The target was the plasmid maintenance system antidote protein VapI, from Micrococcales.

Target sequence: MPNRNGSTLLDRTVAGEVRAEIARHRDVSVSHIAEALDIRRATLSARLNGHVPFSPSLLSDVAQLLGTSASALTARAEALIANSDRASA

Starting minibinder: MSIAELFNKLDPRSQKIARRLARIAKKNPKSALIAALLILFILARQLGDLALSPIAKEFKEAAKKYPDNEQEFLRKYGKFIYELMRAIEKAESS

Predicted starting complex, target first:
Amino acid sequence: MPNRNGSTLLDRTVAGEVRAEIARHRDVSVSHIAEALDIRRATLSARLNGHVPFSPSLLSDVAQLLGTSASALTARAEALIANSDRASA
Amino acid sequence: MSIAELFNKLDPRSQKIARRLARIAKKNPKSALIAALLILFILARQLGDLALSPIAKEFKEAAKKYPDNEQEFLRKYGKFIYELMRAIEKAESS
Repeated sequence: MPNRNGSTLLDRTVAGEVRAEIARHRDVSVSHIAEALDIRRATLSARLNGHVPFSPSLLSDVAQLLGTSASALTARAEALIANSDRASA
Repeated sequence: MSIAELFNKLDPRSQKIARRLARIAKKNPKSALIAALLILFILARQLGDLALSPIAKEFKEAAKKYPDNEQEFLRKYGKFIYELMRAIEKAESS
């Protein structure tokens, strides 16, 4: 069973930021990244869709390939969550 | 600093990824363009933009948008892409 009980809002928000970053690179695809990292496309897609959290190392590898860093993507995700909490209050 | 010297400064994980990208580049011209861009992202991230030659920096910025005319782009940067891939292939066993 690949699912982990309690996939967090942060995990899903990080996935969203990675997808957004991929979209900024018009011709870089999920398949290009998966092949570069020697992982199956399905493995990467499960992380991108928020079904499975990114491990720190995978997030770092993907971020590096996108010209950014795991810390930058995580910080963006945390900022989005903080803003959402304010809007809901 | 040469591409081979830059490659040798990468951590071992990133060297492995760059070597895989160099192999992927052999599939076709589009793969070569994208592989070169991703290799330059790795180099810039770990070593800084200032480590890149002027032509490498120019290519990196131009390739982010992926050109409307791929053939014309490859005429301009094809030699650079070829030299980048050759240097990485040769540097792995320095």

Every structure and every change in binding described here was predicted by computation, and none was measured.

For the R20M variant, the predicted strength of binding shrank sharply. In the binder's second helix, R20 had rested against the target's A36 and D38 and formed a salt bridge with D38. Methionine is long but uncharged, so losing that pairing was a likely cause. The variant could not be placed reliably on the target, and the starting sequence remained the working design.

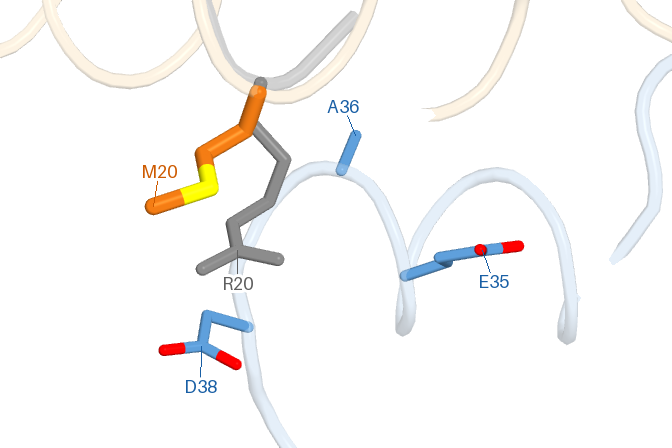
R20M is laid onto the earlier design's pose near target E35, A36 and D38, with the old side chain gray, the new one orange and target residues blue. Each close-up shows one of several predicted models, with close polar atoms joined by dashes; the text follows the consensus of the predictions, so the two can differ.

Carrying S14R, the binder was predicted to bind far more weakly than the working design. S14, in the same helix, had made a hydrogen bond to the target's Q64. Arginine may have been too large for a spot that suited a small hydroxyl, although no dependable structure emerged to show this.

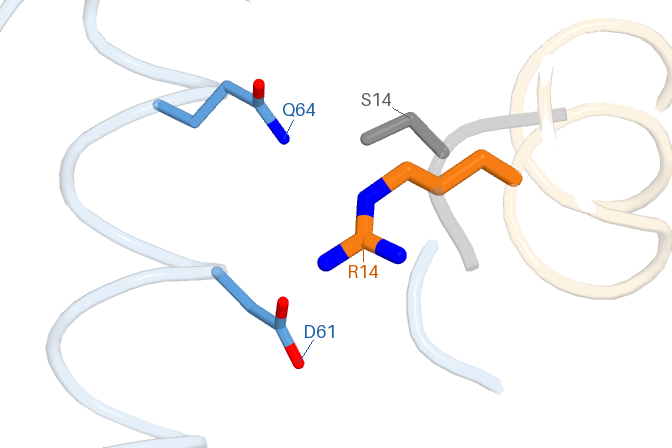
S14R is laid onto the earlier design's pose beside target D61 and Q64.

I42L left the binder about as potent as the working design in the prediction, and was not kept. I42, in the third helix, had touched the target's Q64 and L65, whereas leucine reached only Q64. Elsewhere, the binder's S14 lost its hydrogen bond to Q64, while its R20 and I24 made new contacts with the target's A36. These shifts may have offset one another.

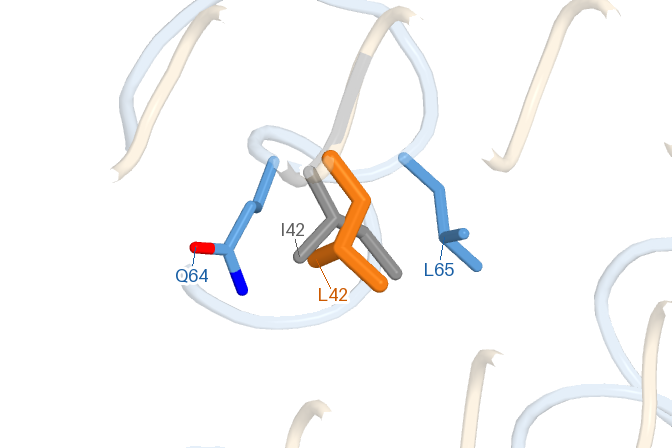
I42L is shown with target Q64 and L65.

The I24H variant lost much of its predicted affinity, and its position on the target became uncertain. The binder's I24, in the second helix, had lain against the target's E35. Glutamate has a nonpolar stretch below its charged tip, which isoleucine may have covered better than a flat, polar histidine ring could.

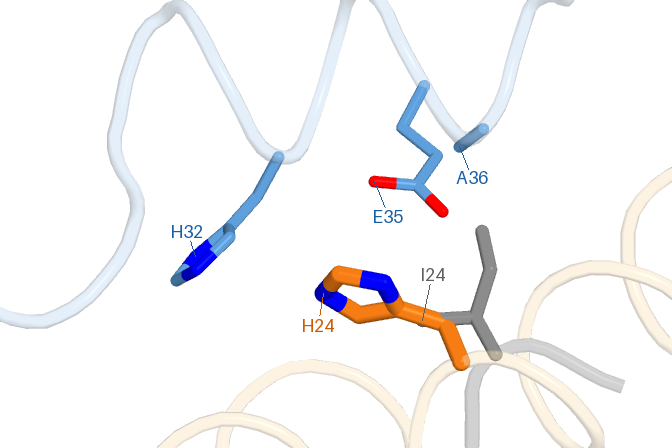
I24H is shown with target H32, E35 and A36.

The computed outcome of K27S was a large loss of binding. One helical turn beyond I24, the binder's K27 had formed a salt bridge with that same E35. Serine has neither lysine's reach nor its charge, which probably explained the loss, though the modelling settled on no clear arrangement.

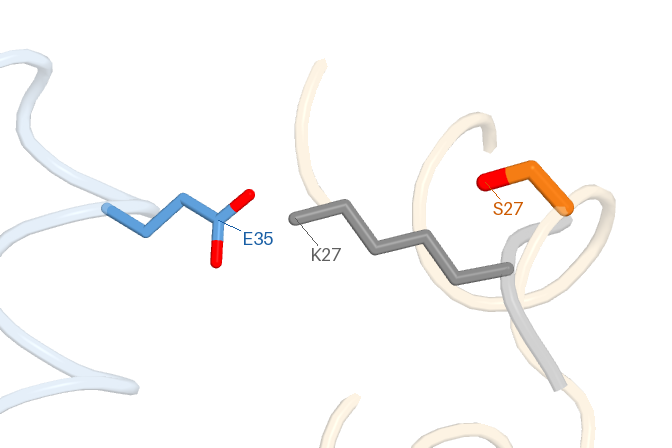
K27S is laid onto the earlier design's pose beside target E35.

For the K64D variant, predicted binding fell steeply, and no trustworthy complex was obtained. K64, in the binder's fourth helix, had only grazed the target's R26, so its contacts did not explain the result. Reversing the charge, or introducing a residue less suited to helices, may have disturbed the binder itself.

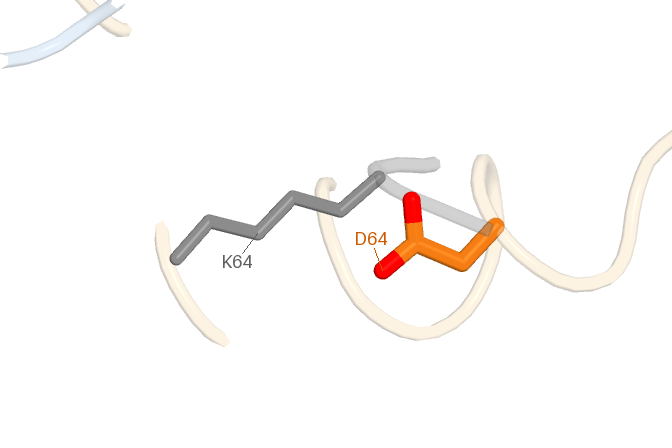
K64D is laid onto the earlier design's pose, with no target residue close enough to be drawn.

With R20N, the binder was plainly impaired in modelled binding relative to the working design. Asparagine still touched the target's A36 and made a hydrogen bond to its backbone, but arginine's contact and salt bridge with D38 were gone. Taken with R20M, this suggested that the position needed a positive charge able to reach D38.

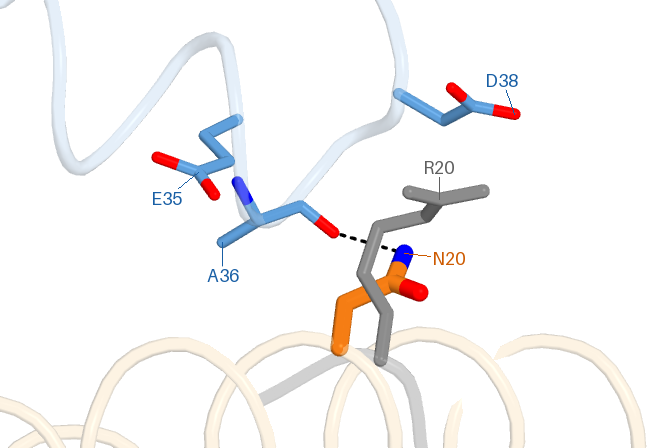
R20N is shown with target E35, A36 and D38.

Y66H was predicted to leave the binder about equally potent, and was not adopted. In this binder loop, tyrosine had leaned on the target's D27, while histidine leaned on the neighboring R26. The binder's I24 also picked up a contact with the target's A36. The loop seemed able to trade one partner for another at little cost.

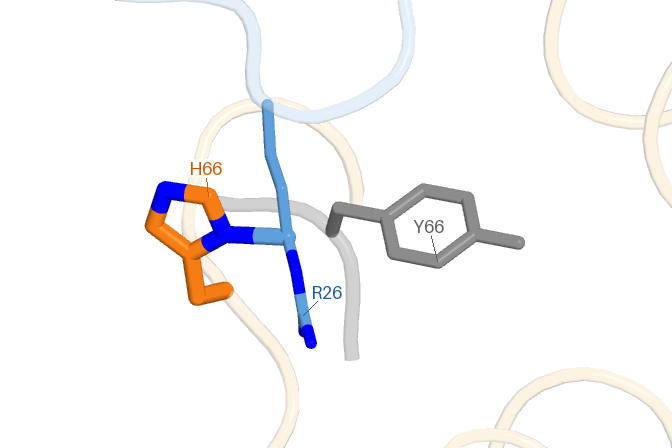
Y66H is shown beside target R26, with the old binder laid onto the new pose.

The S14Q variant lost a great deal of predicted affinity and yielded no convincing placement. Glutamine can form hydrogen bonds, so in principle it could have replaced serine's bond to the target's Q64. That it fared as poorly as arginine suggested that small size mattered here, and that polarity alone was not enough.

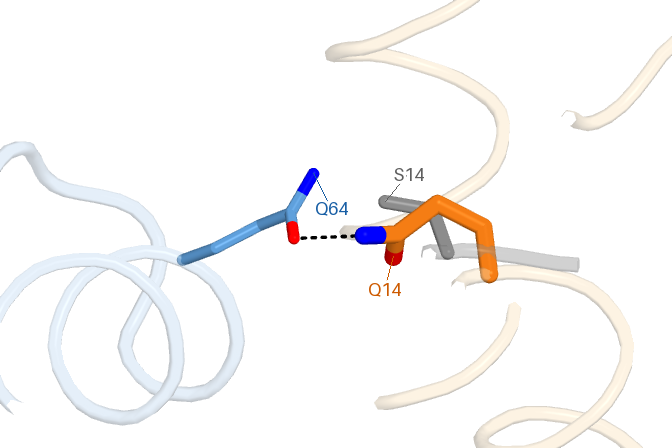
S14Q is shown with target Q64.

The outcome of L38V was a severe loss of predicted binding. From the binder's third helix, L38 had nestled against the target's V28 and L65, a hydrophobic pair. Valine is also hydrophobic, but it is shorter and branches close to the backbone, so it may have failed to reach both. The modelled complex was too uncertain to confirm this.

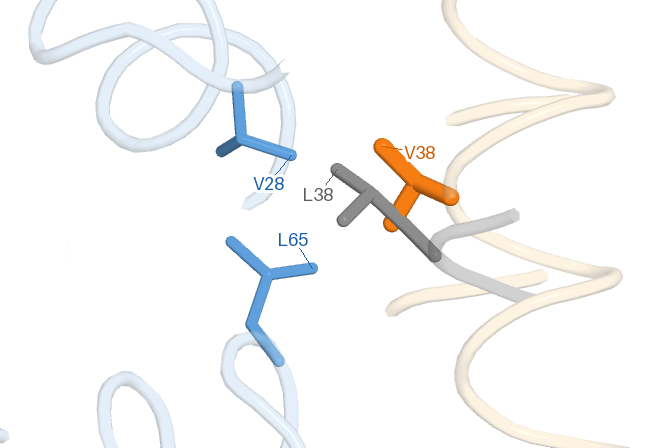
L38V is shown with target V28 and L65.

For the R45Q variant, the predicted strength of binding grew. R45, further along the binder's third helix, had touched the target's Q64 without forming a salt bridge. Glutamine kept that contact and added one with the target's loop residue T68. A shorter, neutral side chain apparently fitted better where the charge had no partner. This candidate became the working design.

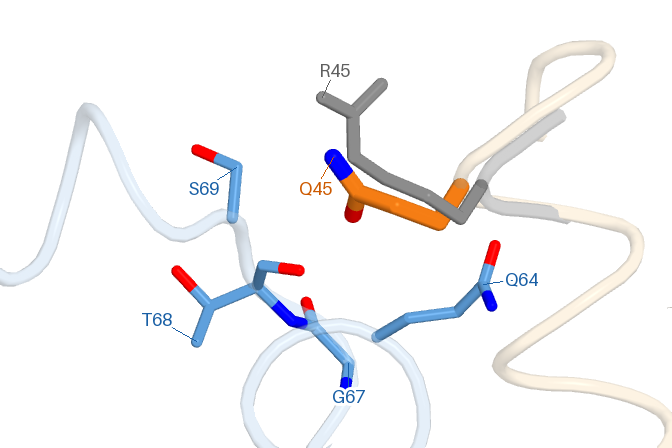
R45Q is shown with target Q64, G67, T68 and S69.

Carrying I34V, the binder was greatly impaired in predicted binding compared with the new working design. I34, in the third helix, had lain against the target's D27 and H32. Valine kept both and added V28, and the binder's S31 gained a hydrogen bond to H32. However, the binder's K30 lost contact with D27, and its L38 with V28. Removing one methyl group may have shifted the surrounding packing enough to outweigh the additions.

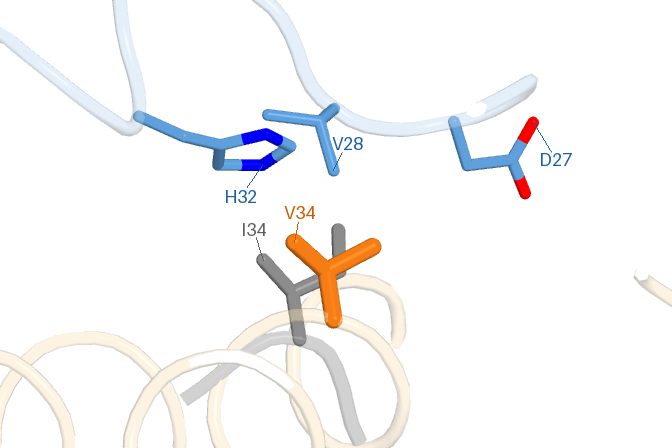
I34V is shown with target D27, V28 and H32.

I34Q rendered the binder far less potent than the working design in the prediction, with no reliable binding geometry. Glutamine put a flexible, polar group where isoleucine had met the target's D27 and H32. Since valine had also done badly, the site seemed to depend on both the size and the nonpolar character of isoleucine.

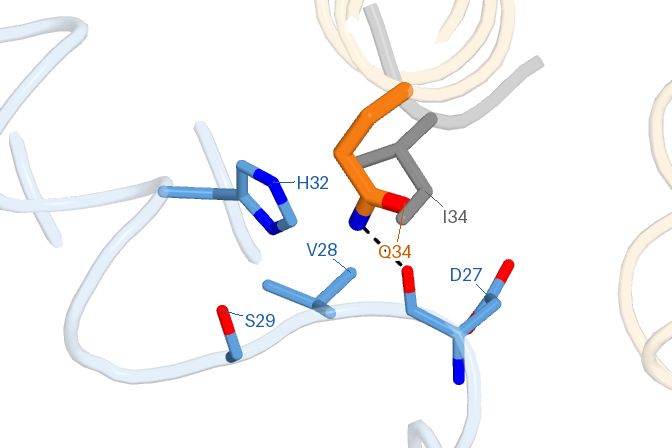
I34Q is shown with target D27, V28, S29 and H32.

The F41N variant gained predicted affinity. F41, in the binder's third helix, had pressed against the target's H25, L65, L66 and G67. Asparagine still touched the last three and made hydrogen bonds to H25 and the backbone of L65, satisfying polar groups as a phenyl ring could not. The binder's K64 also gained a contact with H25 and a backbone-to-backbone hydrogen bond with the target's R26, so a closer fit nearby may have contributed. F41N joined R45Q in the working design.

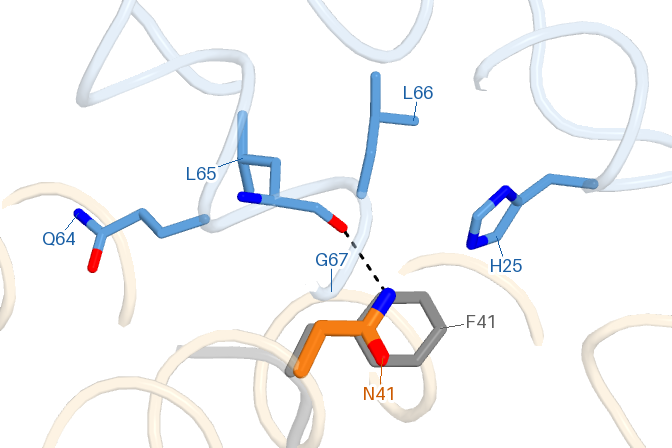
F41N is shown with target H25, Q64, L65, L66 and G67.

The outcome of Y66Q was no real change in predicted binding, and the tyrosine stayed. In the working design, the binder's Y66 now touched the target's R26 and D27 and made a hydrogen bond to R26 involving the backbone. Glutamine gave up R26 but kept the contact with D27 and hydrogen-bonded to it. As with histidine, the exchange appeared roughly even.

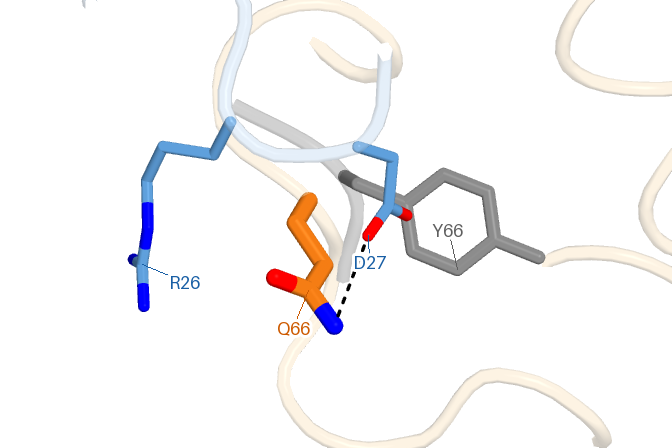
Y66Q is shown with target R26 and D27.

For the I42S variant, the predicted strength of binding persisted, and the working design stayed as it was. Like leucine earlier, serine touched the target's Q64 but not L65, while the binder's Q46 gained some packing against Q64. That such different side chains were tolerated suggested that this position's contact with L65 contributed little.

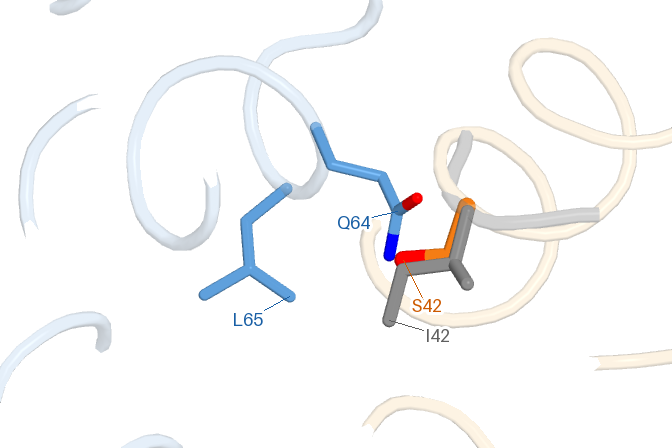
I42S is shown with target Q64 and L65.

Carrying I17N, the binder was clearly weaker in predicted binding than the working design. I17, in the second helix, had packed against the target's L37, whereas asparagine merely brushed A36, L37 and D61. The binder's Q45 gained a hydrogen bond to the target's Q64 but left T68, and its Q46 lost its own bond to Q64. Losing the hydrophobic pairing with L37 was a plausible cause, and the change was discarded.

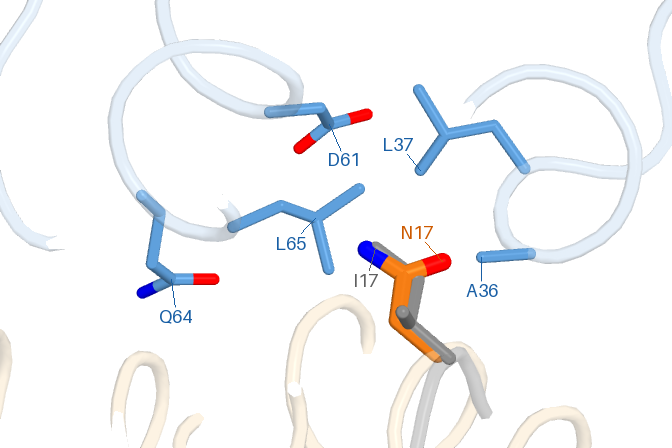
I17N is shown with target A36, L37, D61, Q64 and L65.

The best design was therefore F41N/R45Q. It was predicted to bind far better than the starting design, and its interface was modelled with confidence.

Final sequence: MSIAELFNKLDPRSQKIARRLARIAKKNPKSALIAALLILNILAQQLGDLALSPIAKEFKEAAKKYPDNEQEFLRKYGKFIYELMRAIEKAESS

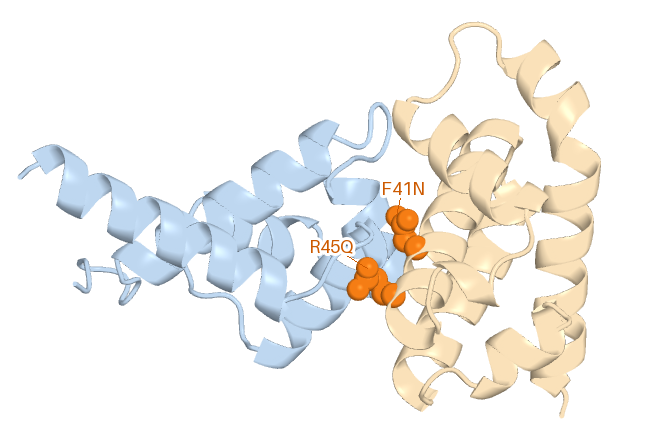
The whole final complex is shown with the target pale blue, the binder pale orange and the side chains that differ from the start as orange spheres.

Against this target, the predictions favored an interface carried by the binder's second and third helices. They favored long, positive side chains at binder positions 20 and 27, facing the target's D38 and E35, and a small serine at 14, facing Q64. They also favored closely fitted hydrophobic residues: binder I17 against L37, I24 against E35, I34 against H32, and L38 against V28 and L65. Where the target's helix ended in a loop, neutral amides did better than the larger originals, with binder N41 bonding to H25 and the L65 backbone, and Q45 meeting Q64 and T68.

Binder positions 42 and 66 tolerated the replacements tried. The predictions argued against removing either positive charge at 20 or 27, enlarging position 14, shortening the hydrophobic residues or making them polar, and placing aspartate at binder position 64.